Mutations in an antibody Fv against a Thalassospira A/B barrel protein

A leucine near the end of a helix marked the middle of the site, with glutamates on one side and a proline-bearing loop leading into a strand on the other. It belonged to a stress-response A/B barrel domain-containing protein from Thalassospira, and the binder was an antibody Fv. All structures and binding effects here were model predictions, and experiments might show otherwise.

Target sequence: MLRHIVLLQISDAVPASEIDGLLRELSEVALETPGIRAFVGGPKTPGSGMSQGFTHALTIDFTDALARDSYLSGLDKDGVGRRISEMTVGGLGGVLAINIDISDMKAPDDMAPKKLQAKWT

Starting Fv: VH: EVQLVQSGAEVKKPGASVKVSCKASGYTFKVYVIHWVRQAPGQGLEWIGGISVFRGKTKYRRKFQGRVTMTADTSTSTVYMELSSLRSEDTAVYYCTRKVFEDAGNVTKYWGQGTLVTVSS VL: DVQVTQSPSSLSASVGDRVTITCRSSQSLYSNGIASDLSWYLHKPGKAPQLLIYGTSSRASGVPDRFSGSGSGTDFTLTISSLQPEDFATYYCLQESPHTKTFGQGTKVEIK

The predicted pose of the binder on its target:
Amino acid sequence: MLRHIVLLQISDAVPASEIDGLLRELSEVALETPGIRAFVGGPKTPGSGMSQGFTHALTIDFTDALARDSYLSGLDKDGVGRRISEMTVGGLGGVLAINIDISDMKAPDDMAPKKLQAKWT
Amino acid sequence: EVQLVQSGAEVKKPGASVKVSCKASGYTFKVYVIHWVRQAPGQGLEWIGGISVFRGKTKYRRKFQGRVTMTADTSTSTVYMELSSLRSEDTAVYYCTRKVFEDAGNVTKYWGQGTLVTVSS
Amino acid sequence: DVQVTQSPSSLSASVGDRVTITCRSSQSLYSNGIASDLSWYLHKPGKAPQLLIYGTSSRASGVPDRFSGSGSGTDFTLTISSLQPEDFATYYCLQESPHTKTFGQGTKVEIK
């Protein structure tokens, strides 16, 4: 299972409602894309150090690389990549994306059993 | 709690139209796509189409293109499916459905209770 | 339009039998740069459909090991290695993409 991690340097000129709307759209497309197990995205928390100018993050858990490529291809066909670059500082220079293999890392579903949440106090 | 509550049963004559409602509660209505599926007596499941409330987009199975219209009213958290030029073959139970992220990936988990539409002369 | 043909329409089997259901799609799962998924559902009267297999071969959470899925391209198979009394149901394959969802016509499994 692949975790796709994206960091965005959203320009101060972009209204918060515009980036929030884009993240909601990405979440909706993800829910309709086969092979996606999770989508989380939003602004960094206040006081986050060492952020290197990145303001927002999202993560997407894909079953495999084909699911990832299908999702990204669908976004490209809808012009989402261009919309993102218009919001970022320096266009694509304001986008950092990596993938990690999480098959051995106790995926969030493995780490959030009913008993685990019941024990947190 | 996620709930999809549909309008009541309808009896229509051939050539008429029917409009079925699906009221959503227990989640953010705008973020999700609502799909419609029907089951005619003694038949299998048949997907009709879906509406993205947030993106304002619809997709219809080709068989229904030109006869189906899906709309949403965000103020009442309600999706509507209207089927026109009704035929006896359109007699079915109509379901609204929604996908969710689960351990098994994104799956159709939530179903409305169904709306029986009977088309008879 | 994606067309999905399921066979057989019905079958009768005894508890303990191996049951095989096939599903053929008019389009492969990866076509024109768009990935699609092939899944299998169990449906009993008066209940919501239950997901068995997604991604062609992955069992959904809580689904017994006797259920397995296989296939590639346009041809897919659901196998029940040892039929149990609770497996009496109608089975559907579903091919879905971001844009369309097509069910097979269903296979009714009847226990002798």

Binder residues carry H: or L: for the heavy or light chain, target residues have no prefix, and numbering is sequential along each chain. At the start, CDR-H1 and CDR-H2 lay along the helix from G21 to E32, CDR-H3 covered L31 and the strand from R37 to F39, and the light chain met P34 and S70. Each mutant was made from, and compared with, the reference, meaning the best design up to that point.

The first mutant combined H:F101→L and H:D103→E in CDR-H3. The phenylalanine had rested against A30, L31 and I36 through F39, while the aspartate had only grazed R37. Predicted binding was about the same, and the reference stood. The leucine gave up A30 and F39, the glutamate brushed R37, K115 and L116, and H:N106 exchanged its hydrogen bonds to I36 for packing. Either both mutations mattered little or their effects cancelled.

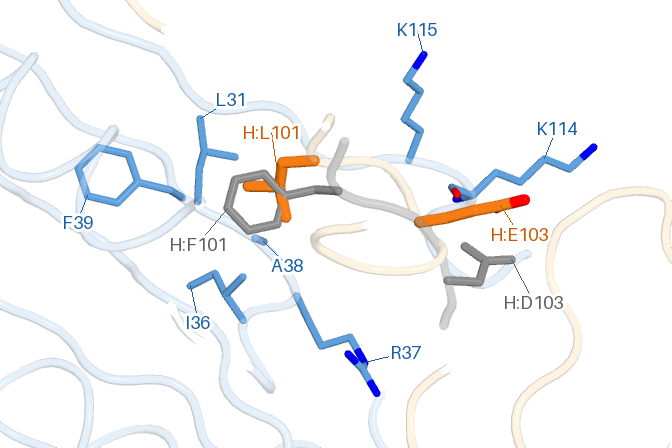
H:F101→L and H:D103→E near L31, I36 to F39, K114 and K115, with old side chains gray, new ones orange and target residues blue. Here and below, any dashes link polar atoms that lie close in one sampled model; the discussion ignores those that don't recur across predictions.

L:G33→A added a methyl group in CDR-L1, where the glycine had been in faint contact with S70. Predicted binding was essentially unchanged, so the glycine stayed. The alanine touched S70 just as lightly, suggesting room for a methyl but little for it to gain.

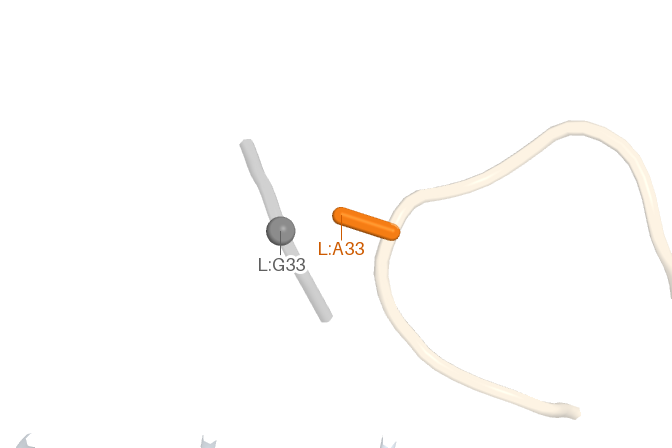
L:G33→A, with no target residue near enough to be drawn.

H:V33→Y came together with H:G105→Y. The CDR-H1 valine had sat against E28 and E32, and the CDR-H3 glycine had skimmed I36 and R37. This mutant was predicted to bind far worse and could not be placed reliably on the target. One or both rings probably lacked room where smaller residues had fitted.

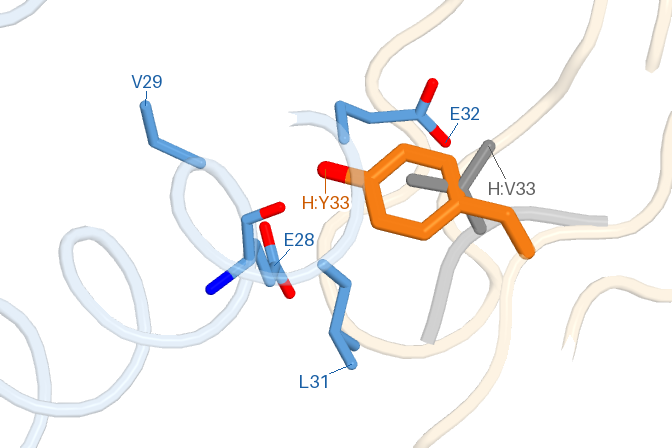
H:V33→Y beside E28, V29, L31 and E32.

H:D103→E was next paired with L:S97→E in CDR-L3. Both old residues had made only marginal contact, the aspartate with R37 and the serine with E32 and P34. Predicted binding was far stronger, and this mutant became the reference. H:E103 formed a hydrogen bond from its backbone to R37, while L:E97 stayed as peripheral as the serine. A longer acidic side chain may have suited the basic surroundings of R37 and K115, but neither mutation was tested alone, so the credit belonged to the pair.

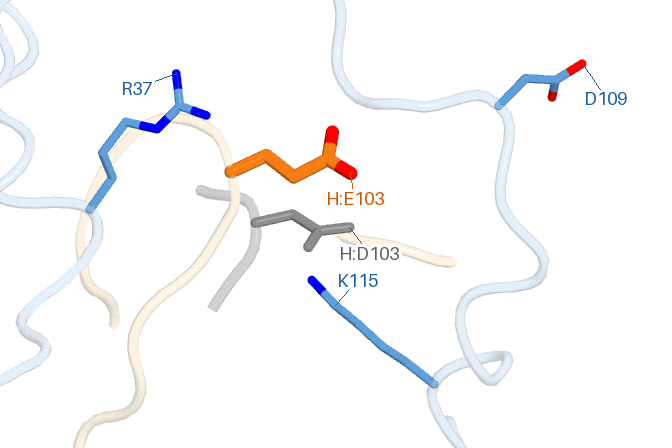
H:D103→E with R37, D109 and K115.

The next mutant carried H:K99→H and L:E96→W. In the reference, the CDR-H3 lysine lay against L31 and hydrogen-bonded to its backbone, and the CDR-L3 glutamate just reached P34. The pair was predicted to diminish binding greatly, and no dependable complex emerged. Histidine may have been too short to replace the lysine, or tryptophan too bulky beside P34.

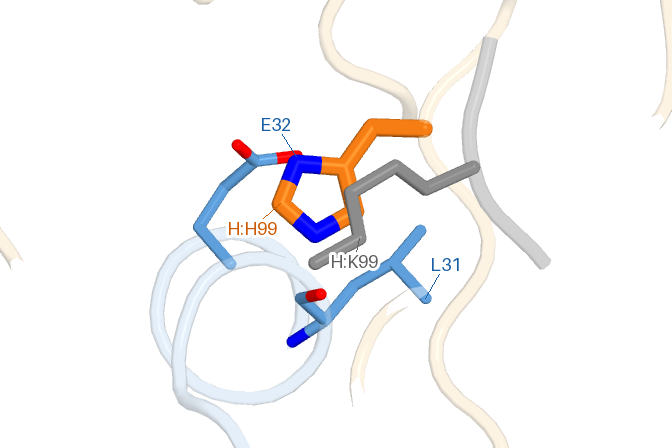
H:K99→H near L31 and E32, with the mutant laid onto the reference pose.

H:K99→Y put a larger ring in place of the same L31-binding lysine, and was accompanied by L:G33→N at the glycine bordering S70. Predicted binding was much weaker, with no trustworthy pose to inspect. A rigid tyrosine would be a poor mimic of lysine's flexible stem and charged tip, although the asparagine could also have contributed.

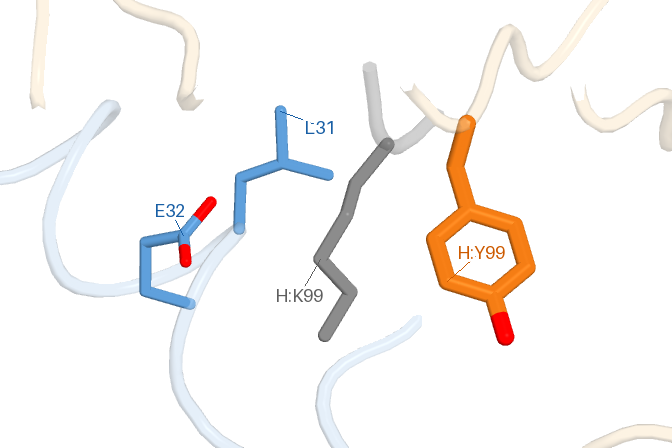
H:K99→Y near L31 and E32, superimposed on the reference pose.

H:K99→N was combined with L:S61→E, at a CDR-L2 serine that had no lasting contact with the target. This mutant was predicted to bind far worse, and its placement was uncertain. All three replacements of H:K99 came with a second mutation, so none isolated it. Their common result nonetheless suggested a need for a side chain long and slender enough to lie along L31 and donate a hydrogen bond to its backbone.

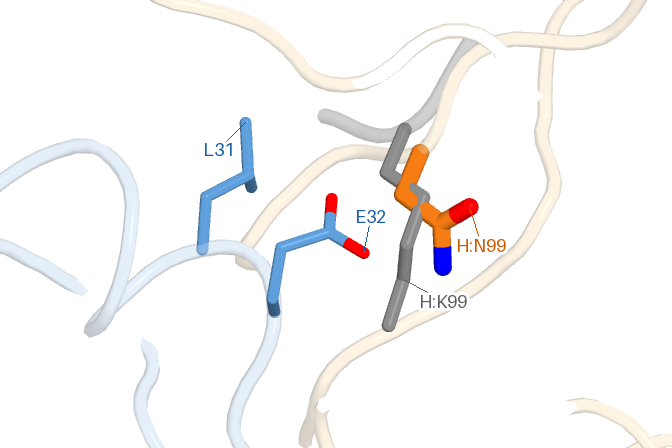
H:K99→N near L31 and E32, overlaid on the reference pose.

H:F101→L was then made alone, removing the ring that spanned A30, L31 and I36 through F39. It was predicted to diminish binding sharply. The leucine held only I36, R37 and A38, H:K99 let go of L31, and H:E103 lost its bond to R37. New links from H:R55 to D78, H:A104 to R37 and H:N106 to A30 did not compensate. Leucine seemed too small to bridge helix and strand, a cost that H:D103→E may have masked in the first mutant.

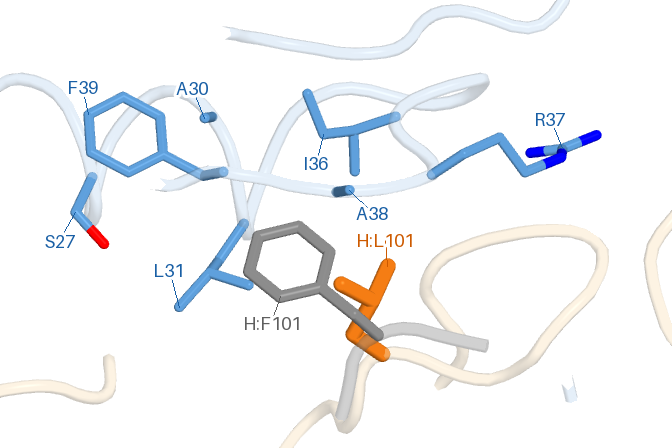
H:F101→L among S27, A30, L31 and I36 to F39.

L:S61→D changed only the CDR-L2 serine that stood clear of the target. The mutant was predicted to bind better and became the reference. The aspartate made no persistent contact either. Elsewhere, H:N106 gained a hydrogen bond to the A30 backbone, while H:Y32 slipped off L31 and L:D37 off P34. The contacts did not explain the gain, though longer-range attraction to K114 and K115 was a possibility. If so, any similar benefit from the earlier L:S61→E had been outweighed in the mutant it shared with H:K99→N.

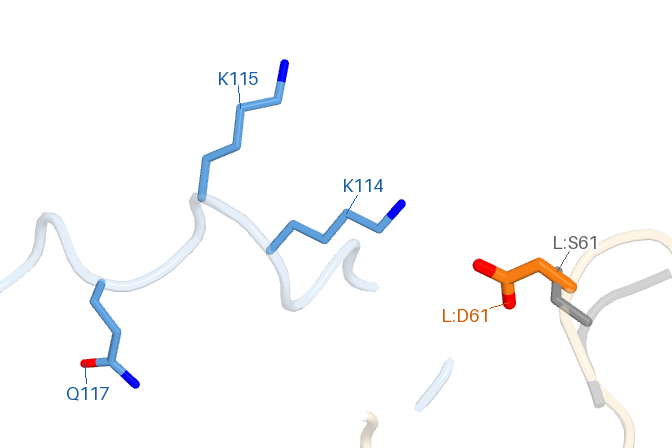
L:S61→D with K114, K115 and Q117.

H:F54→N and L:Y30→V removed two aromatic rings. The CDR-H2 phenylalanine had covered G21 and R24, and the CDR-L1 tyrosine had leaned on L66 and hydrogen-bonded to D64. Predicted binding hardly moved, and neither mutation was kept. H:N54 retained R24 and bonded to E28 through its own backbone, while L:V30 scarcely reached L66. New salt bridges from H:R55 to E28 and L:K101 to E32 may have offset the lost contacts.

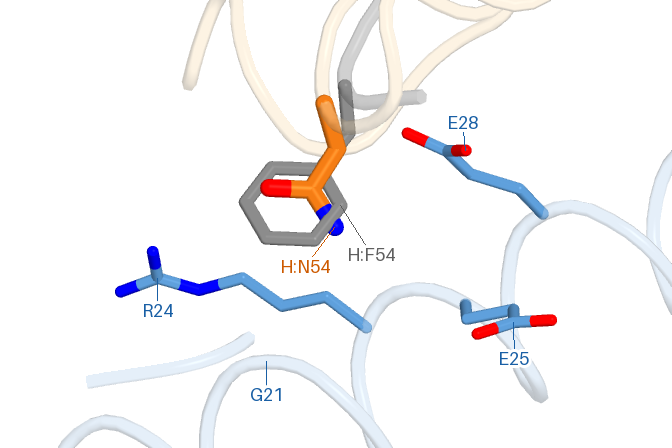
H:F54→N beside G21, R24, E25 and E28.

L:P98→K replaced the CDR-L3 proline that nestled against P34. Predicted binding was far weaker. The lysine only brushed P34 and the Fv shifted, breaking the H:R55 salt bridge to E25 and the backbone hydrogen bonds from H:N106 to I36 and L:A35 to S70. With losses in both chains, the compact, rigid proline appeared to help seat the whole Fv.

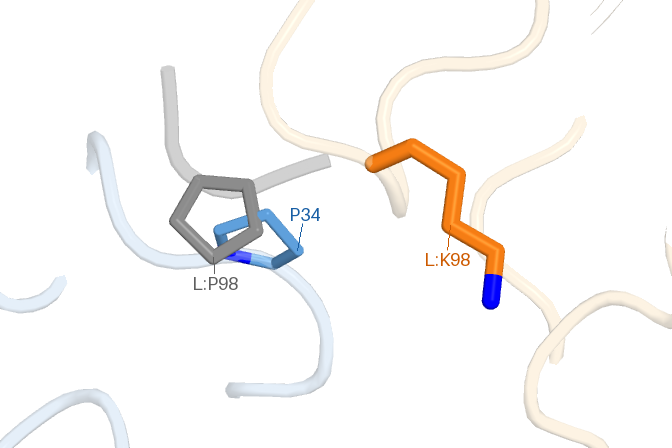
L:P98→K at P34, with the reference binder laid onto the new pose.

L:G33→M put a long side chain on the glycine that now lightly touched both L66 and S70. The mutant was predicted to bind much worse and gave no reliable pose. Since alanine had been tolerated earlier, the likely limit was size, with too little space against this helix for methionine.

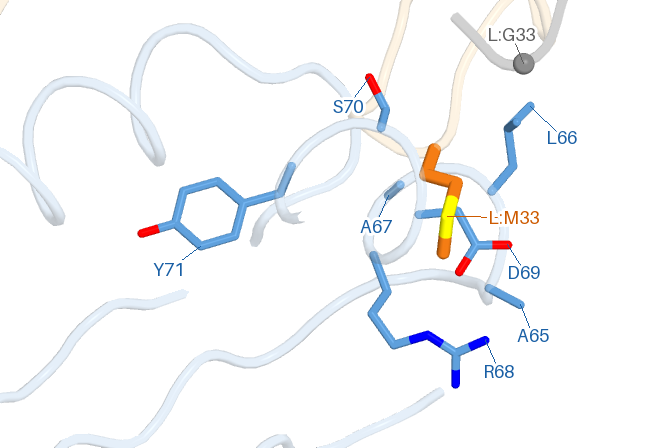
L:G33→M beside A65 to Y71, with the mutant placed on the reference pose.

H:F54→S was tried with L:P98→K, altering the contacts with G21 and R24 at one end of the site and P34 at the other. Together they were predicted to diminish binding greatly. The serine hydrogen-bonded to E28, while the lysine skimmed V29, E32 to P34, S70 and G74 without settling on any. H:Y32 and L:D37 regained their packing, but the hydrogen bonds to A30 and S70 disappeared. L:P98→K had been very costly alone, so the serine's share was unclear.

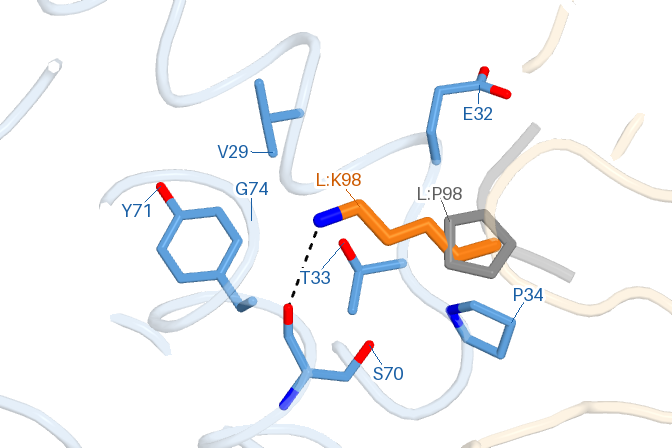
L:P98→K among V29, E32, T33, P34, S70, Y71 and G74.

H:F54→S was also paired with H:F101→L, taking away both the ring over G21 and R24 and the ring between helix and strand. Predicted binding was much weaker. The serine again bonded to E28, and the leucine again reached only I36, R37 and A38. H:K99 lost its hydrogen bond to L31 and H:N106 those to I36, despite gains that included a salt bridge from H:K57 to D78. Given its effect alone, the leucine could have accounted for the result.

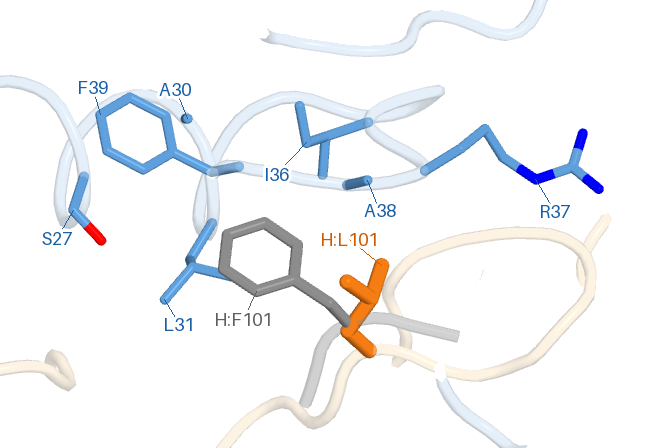
H:F101→L in the double mutant, with S27, A30, L31 and I36 to F39.

L:P98→Y offered P34 an aromatic ring in place of the proline it had rested against. This mutant was predicted to bind far worse. The tyrosine made little contact with P34, and the Fv slid along the helix, moving H:F54 from G21 and R24 to E25, and H:R55 from E25 to V29. Lysine and tyrosine had each displaced the binder, which pointed to proline's size and backbone constraint as the useful properties.

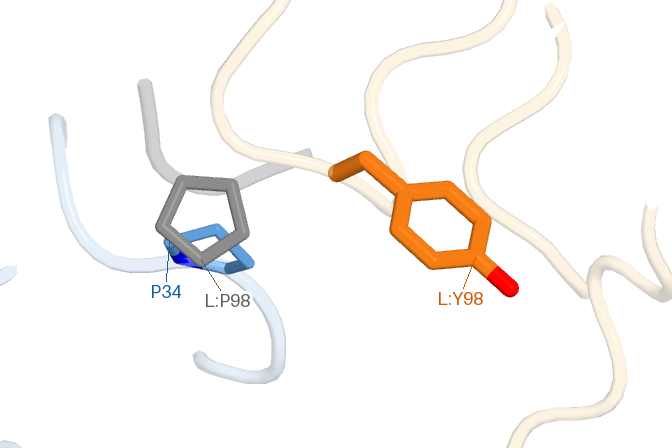
L:P98→Y at P34, with the reference binder superimposed on the new pose.

H:K30→D in CDR-H1 and H:K109→Y in CDR-H3 replaced two lysines, neither in stable contact with the target. The pair was predicted to boost binding and became the reference. H:D30 lay against R24 and formed a salt bridge with it, whereas H:Y109 found no steady partner. The pose shifted, bringing H:V31 onto S27 and moving H:V33 from E32 to L31. H:S52 traded its hydrogen bond to E28 for packing, and H:F54 left G21. Reversing a positive charge near an arginine was the most plausible explanation, though an indirect effect of the tyrosine could not be excluded.

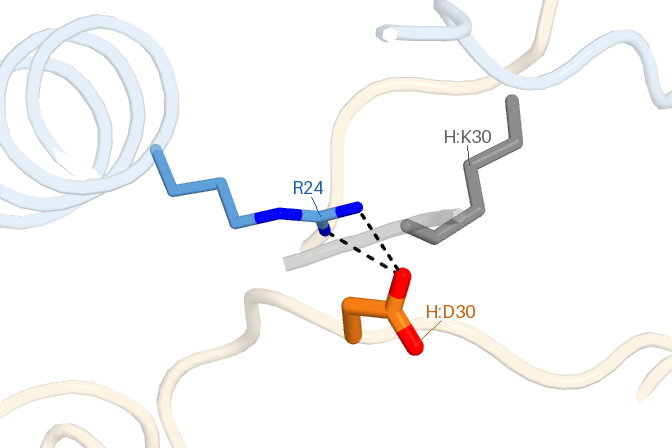
H:K30→D beside R24.

H:R55→N shortened and neutralized a CDR-H2 arginine that, in this reference, lay across E25 and E28 and formed salt bridges with E28, E32 and D78. Predicted binding was far weaker. The asparagine merely grazed E28, and the Fv moved, losing the packing of H:D30 on R24, H:V33 on L31 and H:S52 on E28, while H:V33 and L:H99 settled against E32. The acidic cluster apparently needed a long, positively charged partner.

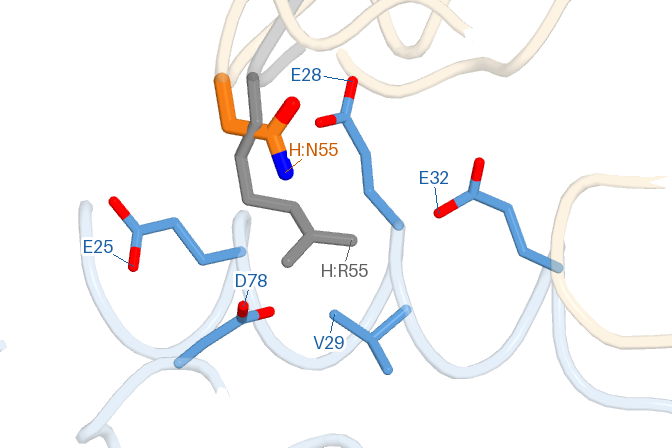
H:R55→N among E25, E28, V29, E32 and D78.

The best design overall therefore carried H:K30→D, H:D103→E, H:K109→Y, L:S61→D and L:S97→E. It was predicted to bind far better than the start, with a confidently modelled interface.

Final Fv: VH: EVQLVQSGAEVKKPGASVKVSCKASGYTFDVYVIHWVRQAPGQGLEWIGGISVFRGKTKYRRKFQGRVTMTADTSTSTVYMELSSLRSEDTAVYYCTRKVFEEAGNVTYYWGQGTLVTVSS VL: DVQVTQSPSSLSASVGDRVTITCRSSQSLYSNGIASDLSWYLHKPGKAPQLLIYGTSSRADGVPDRFSGSGSGTDFTLTISSLQPEDFATYYCLQEEPHTKTFGQGTKVEIK

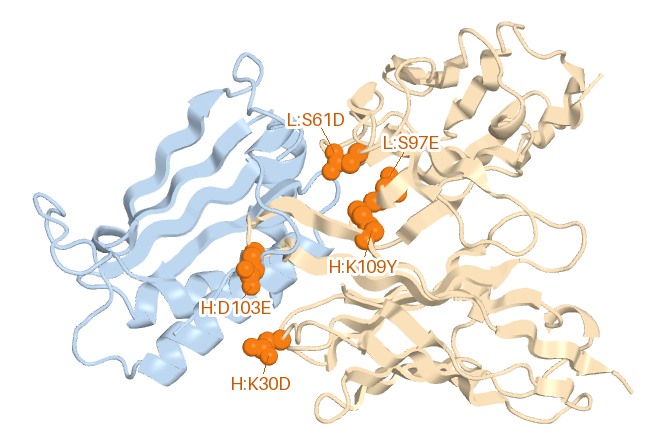
The whole final complex, with the target pale blue, the binder pale orange and the side chains that differ from the start as orange spheres.

Taken together, the predictions favored a binder built around L31, with a phenylalanine at H:101 bridging helix and strand and a lysine at H:99 reaching the L31 backbone. On either side, they favored an arginine at H:55 facing E28, E32 and D78, and a proline at L:98 against P34. Acidic residues suited the basic margins, with H:D30 at R24 and H:E103 along K115 to Q117, although each arrived with a second mutation, and L:D61 helped without steady contact. In the final model, CDR-H3 also paired its backbone with those of R37, F39, L116 and A118.

The rings at H:54 and L:30 were more negotiable, at least when exchanged together for asparagine and valine. What the predictions disfavored was shrinking H:F101, shortening and neutralizing H:R55, replacing L:P98 with a larger residue, or putting a long side chain at L:33. On the evidence of double mutants only, they also argued for keeping H:K99 and for keeping bulky rings out of H:33 and H:105.